Fitting a helical minibinder to an arginine-rich surface

Arginine poses a double problem for a binder: its charged tip needs water or a polar partner, while its long stem can pack against nonpolar groups. The site considered here, on a helicase associated domain-containing protein from Brevibacterium, was largely helical and rich in arginine, with aromatic and aliphatic side chains in between.

Target sequence: MGRGRVDFDRGIARVASYAREHGHANPKAGEVWLDWQVGTWVANLRLKYRRGELSAEQIADAEQTGVRLVPPYRDPKPRPPTRAEKREALFHSRLDQLEEFHRTHHHINVRQLVGVEGWDTAGRWVARLRYSYRRGELPASVVARAESMGIVWQPGKGARVSAVAISGGVPRQSDEIARLRKFAKSTAPQTRADPVSRGDFLTGSHRK

Starting binder sequence: SEEDEDEAEELQGVLSVLVEDIVKAIENFIEKVEKNGASEDAVKDFRKELRDLIKEFNPAYIDYLEVQRRIAAQ

Computed backbone of the complex, before any changes:
Amino acid sequence: MGRGRVDFDRGIARVASYAREHGHANPKAGEVWLDWQVGTWVANLRLKYRRGELSAEQIADAEQTGVRLVPPYRDPKPRPPTRAEKREALFHSRLDQLEEFHRTHHHINVRQLVGVEGWDTAGRWVARLRYSYRRGELPASVVARAESMGIVWQPGKGARVSAVAISGGVPRQSDEIARLRKFAKSTAPQTRADPVSRGDFLTGSHRK
Amino acid sequence: SEEDEDEAEELQGVLSVLVEDIVKAIENFIEKVEKNGASEDAVKDFRKELRDLIKEFNPAYIDYLEVQRRIAAQ
């Protein structure tokens, strides 16, 4: 702090200058600016406020700079996410990418199909979801959302299940499902796994 | 067996996505460094992100190798 008895008017003027440069008057605790302990000064100002040691004029002057004298002293910031929260957000981000497929097909059991641009990554990603589920490593929110989007958790079986089977027999886009099956047959190494290229849309592999 | 082949195919997809995420993490870090320099915070964040991805990659890779061994033994 400036000598804890630094002239109040001088400190307020310096905080006003800080606010003009930084867009706010609520520095971090311990922050130093222009060789001045601005963070400590503001913290002590708040302490004096709490103790009733500021006059009404001093309170008005402080508030005019943008200093907050009562908590919260700053707009809430998201704390840095934990590793678990980052992982959960990653899974939800991947489900966001599957929303268009879900809207059209009413499930997300995508396999990679050679020649179906934009869906080969989705099938690999669904494989990652299933693997994480099997290990017990999916957050409950991700499990619930994936289930609401029609995921089938068993490897391989999701690739063979149509939207009709998942929806309980009410076809919504039977013509598109038929096209996908026909396309999968024509492009898949259904006869075997090819190590050299992408698998079909319904296998979730690059090739056999 | 058919079950082993399905498992190998799924693990290959898992590994492929994780590799893509690792590459993206590296690319994002390089871009940060080019714009802002290699701050201690940027390096710390990158190291944590990379560590988390590797922790997920390693067991999937071990499972993949085991499945391939079972297939080859048949």

The binder had two helices and 74 residues, so every residue numbered above 74 belongs to the target. Each variant was made from the best design so far, called the template, and compared with it. All structures and effects came from computation, and none from experiment.

The first variant, p.Lys48Gly, changed a lysine in the binder's second helix that had no lasting contact with the target. In terms of predicted binding, it was an improvement, and it became the template. Gly48 only grazed the target's Arg83. Removing a positive charge near that arginine may have helped.

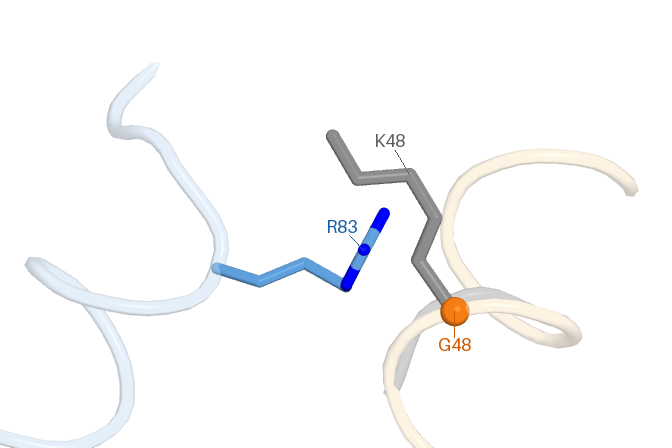
The p.Lys48Gly change near Arg83, with the old side chain in gray, the new one in orange and target residues in blue. In every panel, a dashed line is a polar contact in that particular model; some don't hold up in repeat predictions, and the text doesn't count them.

In p.Glu7Gln+p.Ser16Glu+p.Asp63Ile, Glu7 had no steady partner, Ser16 had rested against the target's Arg124, and Asp63 had packed against and hydrogen-bonded to its Tyr131. Predicted binding suffered, and no reliable complex emerged. Isoleucine cannot supply that side-chain hydrogen bond, although any of the changes could have been responsible.

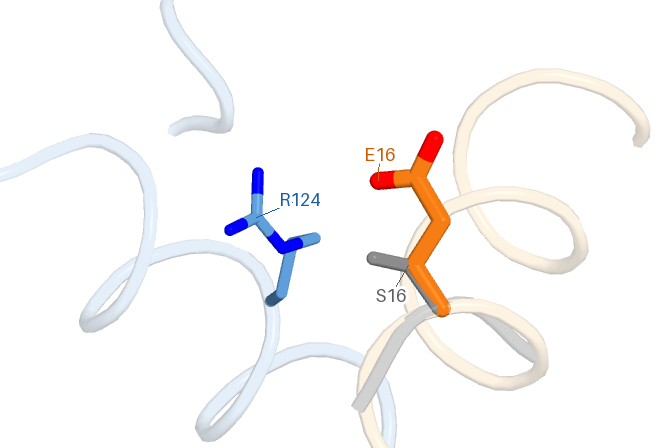
The p.Ser16Glu change beside the target's Arg124.

Next came p.Glu9Gln+p.Val14Pro+p.Asn58Pro. Glu9 had brushed the target's Gln112, Val14 had nestled against Ala127, Arg128 and Tyr131, and Asn58 had no regular contact. Predicted affinity declined, and the binder's placement became uncertain. Proline lacks the amide hydrogen that a helix uses, so distortion of either helix was a plausible cause.

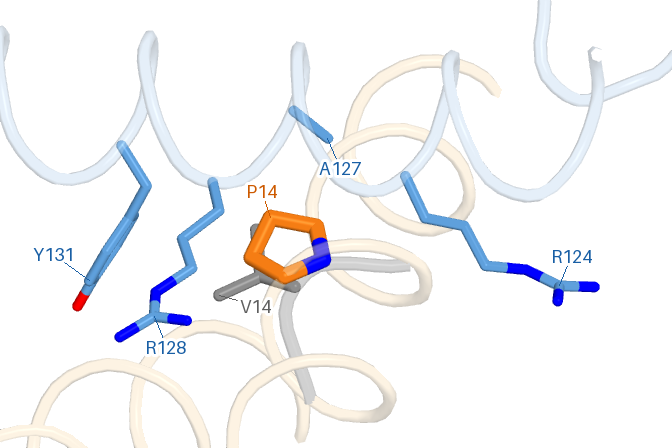
The p.Val14Pro change among the target's Arg124, Ala127, Arg128 and Tyr131.

The change p.Asp6Gln neutralized a first-helix residue that had only just reached the target's Gly156. Judged against the template, its modelled hold was neither firmer nor looser, and it was not kept. The binder shifted and Gln6 lay against Arg160, apparently to no net benefit.

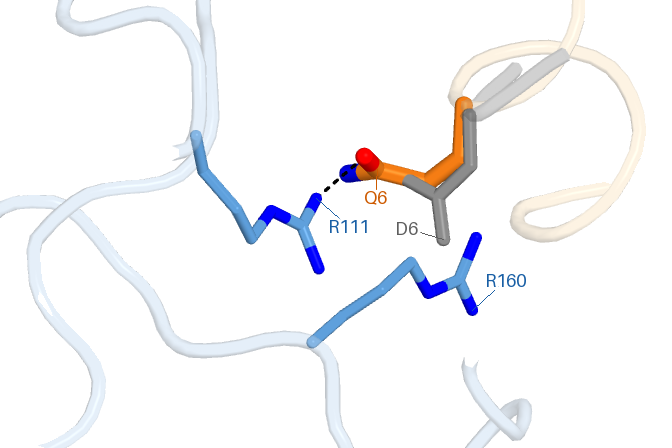
The p.Asp6Gln change with the target's Arg111 and Arg160.

With p.Leu11Ile, a first-helix leucine that leaned on the target's Tyr131 was exchanged for its isomer. For predicted binding this was a step backward, with no dependable binding geometry. Isoleucine is similarly hydrophobic but branches nearer the backbone, which suggested that shape mattered against this ring.

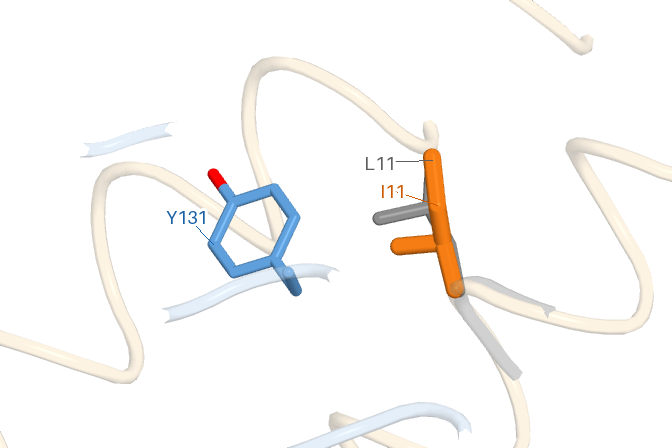
The p.Leu11Ile change beside the target's Tyr131.

The variant p.Glu5Arg reversed a charge near the binder's amino terminus, where Glu5 had no steady partner. Computed binding was essentially unaffected, and the template stayed. Arg5 found no partner either, so the position probably lay outside the interface.

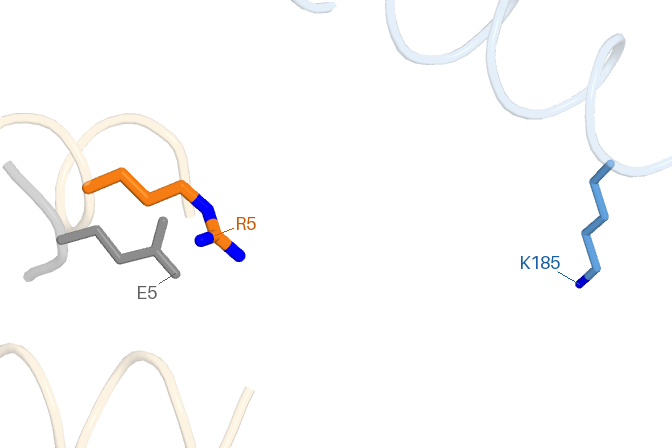
The p.Glu5Arg change with the target's Lys185.

In p.Glu7Ala+p.Ala60Glu+p.Asp63Ser, the unengaged Glu7 changed along with second-helix residues that packed on the target's Tyr131. Ala60 had also shared a backbone hydrogen bond with it, and Asp63 a hydrogen bond of its own. Predicted affinity fell steeply, leaving no credible complex. Glutamate may have crowded the tyrosine, or serine failed to reach it, but the effects could not be separated.

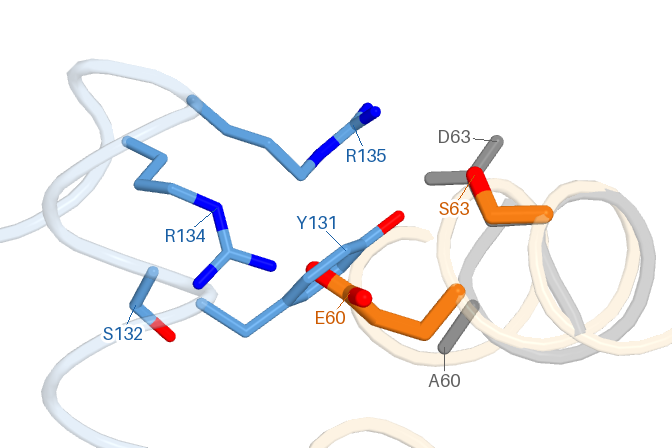
The p.Ala60Glu and p.Asp63Ser changes near the target's Tyr131, Ser132, Arg134 and Arg135.

The change p.Arg51Gly removed a second-helix arginine that sat close to the like charge of the target's Arg83. The predicted grip was about as firm as the template's, and the change was dropped. The binder moved, and Gly51 made no lasting contact. Any relief of repulsion may have been small, or offset by glycine's flexibility.

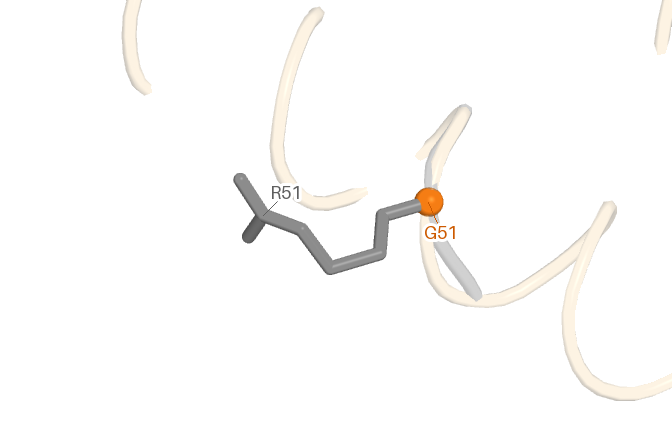
The p.Arg51Gly change, with no target residue near enough to be drawn.

The variant p.Val14Phe put an aromatic ring where valine had met the target's Ala127, Arg128 and Tyr131. In terms of expected binding, it was a step back, and the model settled on no trustworthy arrangement. The space between the helices was probably too shallow for the ring.

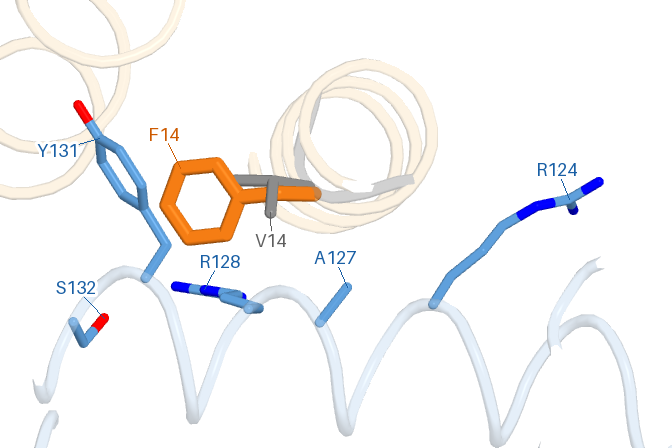
The p.Val14Phe change amid the target's Arg124, Ala127, Arg128, Tyr131 and Ser132.

In p.Glu7Phe+p.Glu56Lys, Glu7 had been free of steady contacts, whereas Glu56, in the second helix, had formed salt bridges with the target's Arg87 and Arg128. Modelled binding suffered, and the docking was uncertain. Lysine would turn that attraction into repulsion, the likelier explanation, although Phe7 was not tested alone.

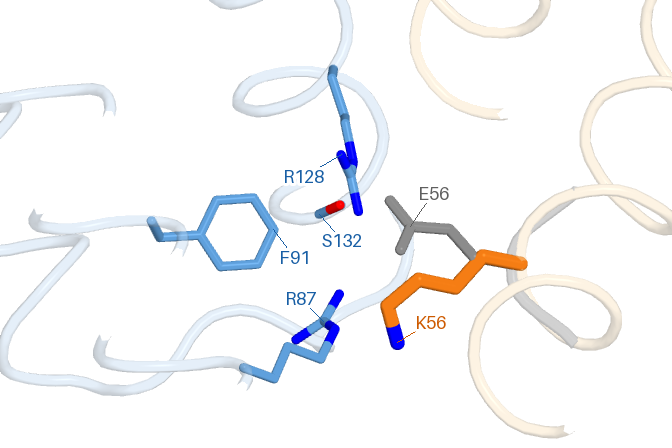
The p.Glu56Lys change near the target's Arg87, Phe91, Arg128 and Ser132.

The change p.Leu18Lys replaced a first-helix leucine that lay along the target's Arg128. Predicted affinity dropped far below the template's, and no convincing complex formed. A nonpolar contact had presumably given way to a partly buried positive charge beside another.

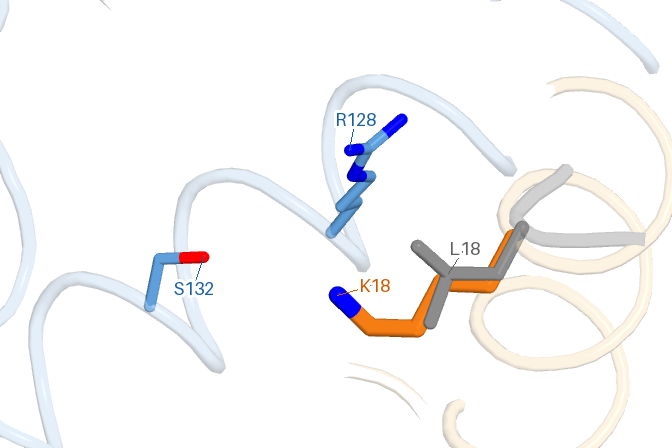
The p.Leu18Lys change by the target's Arg128 and Ser132.

The variant p.Glu5Gln+p.Leu18Arg+p.Asp21Pro altered the unpartnered Glu5, the same leucine against the target's Arg128, and Asp21, which had paired with Arg94 and Arg128. Its computed hold was much looser, with no reliable placement. Arg18 repeated the positive charge just tried, while Pro21 removed an acid and could have bent the helix; either might have sufficed.

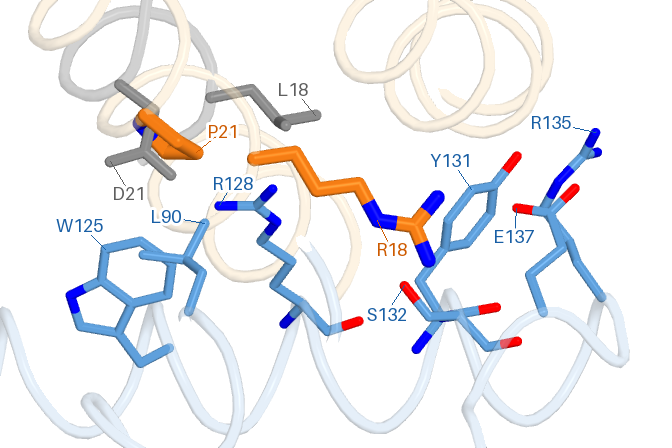
The p.Leu18Arg and p.Asp21Pro changes, with nearby target residues including Leu90, Trp125, Arg128 and Tyr131.

In p.Asp6Gln+p.Glu7Leu, Asp6 had skimmed the target's Gly156 and Glu7 had no stable contact. For predicted binding, the pair was neither a gain nor a loss, and it was left behind. In a shifted complex, Gln6 still skimmed Gly156 and Leu7 just reached Arg134. Neither acid seemed essential, hinting that the earlier variants that altered Glu7 had suffered through their other changes.

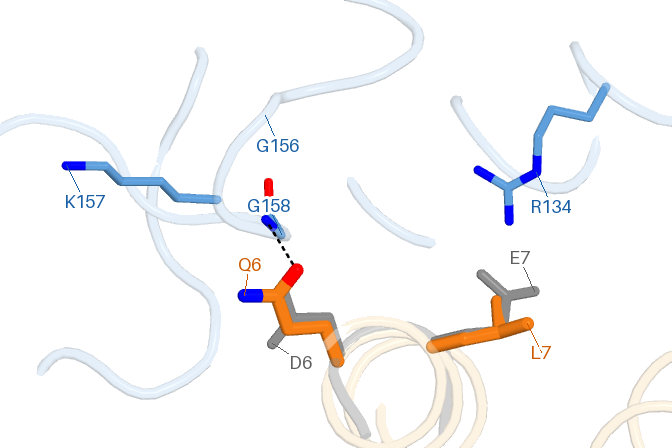
The p.Asp6Gln and p.Glu7Leu changes near the target's Arg134, Gly156, Lys157 and Gly158.

The change p.Arg51Met put a long, neutral side chain in place of the arginine near the target's Arg83. Expected binding was practically unchanged, so Arg51 stayed. The binder shifted, and Met51 had no steady contact. Together with the glycine result, this suggested that the like charges here cost little.

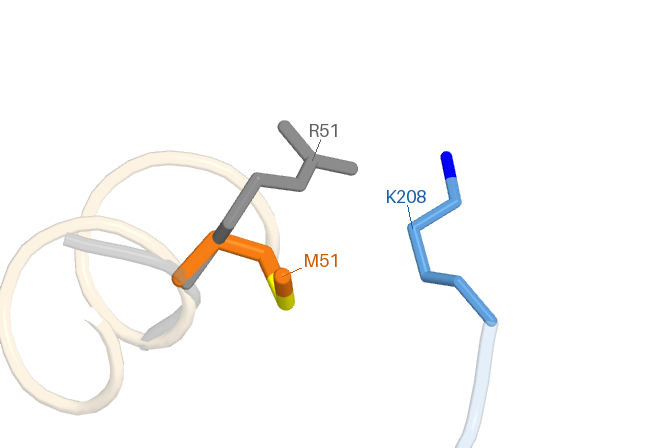
The p.Arg51Met change with the target's Lys208.

With p.Val14Asp, an acid replaced the valine set against the target's Ala127, Arg128 and Tyr131. Predicted affinity declined sharply, and the complex could not be placed with confidence. Despite the arginines nearby, stripping water from a carboxylate in this snug spot probably cost more than any attraction repaid.

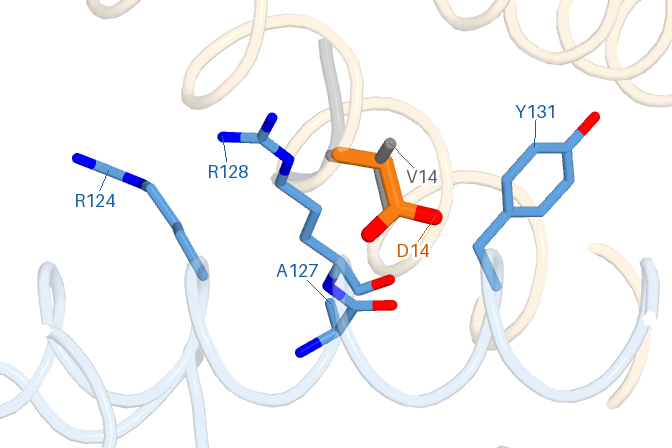
The p.Val14Asp change among the target's Arg124, Ala127, Arg128 and Tyr131.

The variant p.Glu5Tyr+p.Asp63Glu changed the noncontacting Glu5 and lengthened the acid that packed against and hydrogen-bonded to the target's Tyr131. Judged against the template, its predicted hold was firmer, and both changes were carried forward. Tyr5 made no steady contact, while Glu63 kept both interactions. Elsewhere, the binder's Glu9 settled against Gln112 and its Lys32 approached the like-charged Lys86, while Val14 lost its packing on Arg128 and Pro59 its backbone hydrogen bond with Tyr131. Glutamate's longer reach may have helped, but the contacts did not clearly explain the gain or assign it to either change.

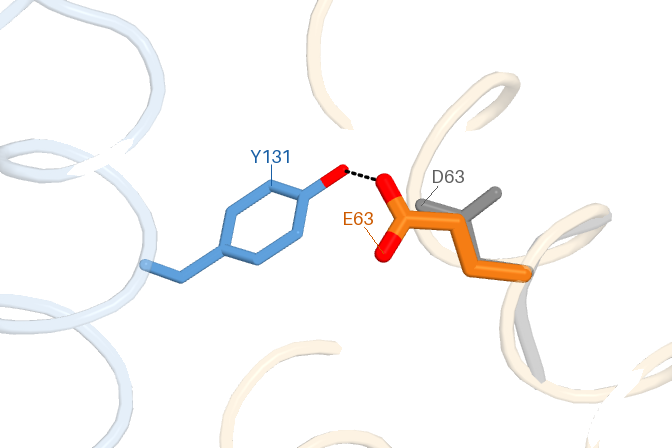
The p.Asp63Glu change beside the target's Tyr131.

The change p.Val14Ala trimmed the valine, which now touched the target's Ala127 and Tyr131. In terms of modelled binding, it was an improvement, and it became the template. Ala14 kept the Tyr131 contact as the binder shifted. Glu10 came to rest on Arg130, although Asp21 lost its salt bridge to Arg128 and Glu63 its packing on Tyr131. A small, uncharged residue that favors helices probably seated best here, consistent with the results for phenylalanine, aspartate and the proline-containing variant.

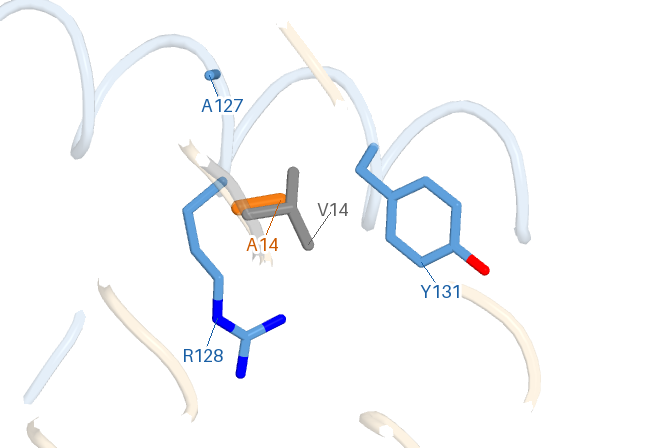
The p.Val14Ala change facing the target's Ala127, Arg128 and Tyr131.

In p.Glu3Trp+p.Glu9Val+p.Val23Thr, all in the first helix, Glu3 had lain against the target's Lys157, Glu9 had a salt bridge to Arg111 and a backbone hydrogen bond with Gln112, and Val23 had no steady contact. Predicted binding improved, and all three changes were retained. Trp3 packed on Lys157, Val9 gave up the salt bridge but kept the hydrogen bond and packed on Gln112, and Thr23 remained unengaged. As the binder shifted, Asp6 gained a hydrogen bond to the backbone of Gly158, and Glu10 lost a salt bridge to Arg134. Added nonpolar packing may have contributed, though no change was isolated.

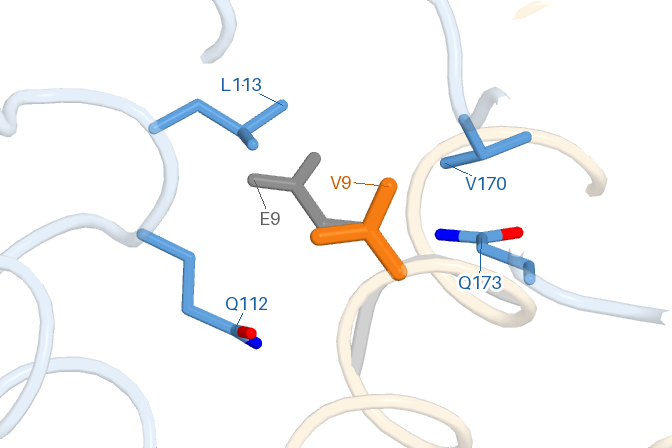
The p.Glu9Val change with the target's Gln112, Leu113, Val170 and Gln173.

This last template was the best design overall, with a confidently modelled interface and predicted binding far better than the starting binder's. It carried p.Glu3Trp+p.Glu5Tyr+p.Glu9Val+p.Val14Ala+p.Val23Thr+p.Lys48Gly+p.Asp63Glu.

Final binder sequence: SEWDYDEAVELQGALSVLVEDITKAIENFIEKVEKNGASEDAVKDFRGELRDLIKEFNPAYIEYLEVQRRIAAQ

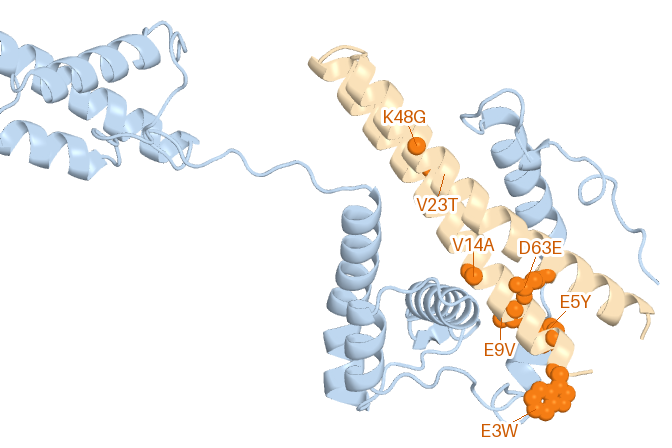
The whole final complex, with the target in pale blue, the binder in pale orange and side chains that differ from the start as orange spheres.

Taken together, the predictions favored a close-fitting nonpolar core bordered by acids. The target's Tyr131 was central, met by the binder's Leu11, Ala14 and Ala60 and hydrogen-bonded by Glu63, while Val17 and Leu18 lay against Arg128. The binder's Leu15, Val19, Ile22, Ile26, Phe57 and Tyr61 covered a hydrophobic strip formed by the target's Ile177, Leu180 and Phe183, although none was varied. Around the core, Glu20 paired with Arg124, Asp21 with Arg94, Asp45 with Lys86, Asp52 with Arg83, Glu56 with Arg87 and Arg128, and Glu7 and Glu63 with Arg134; most of these pairings were never tested singly.

On the binder, the predictions favored leucine at positions 11 and 18, alanine at 14 and glycine over lysine at 48, and tolerated the single changes tried at 5, 6 and 51. They disfavored isoleucine at 11, bulk or negative charge at 14, and positive charge at 18. Less certainly, since the evidence came from combined changes, they argued against prolines within the helices, lysine at 56, glutamate at 60 and loss of the acid at 63.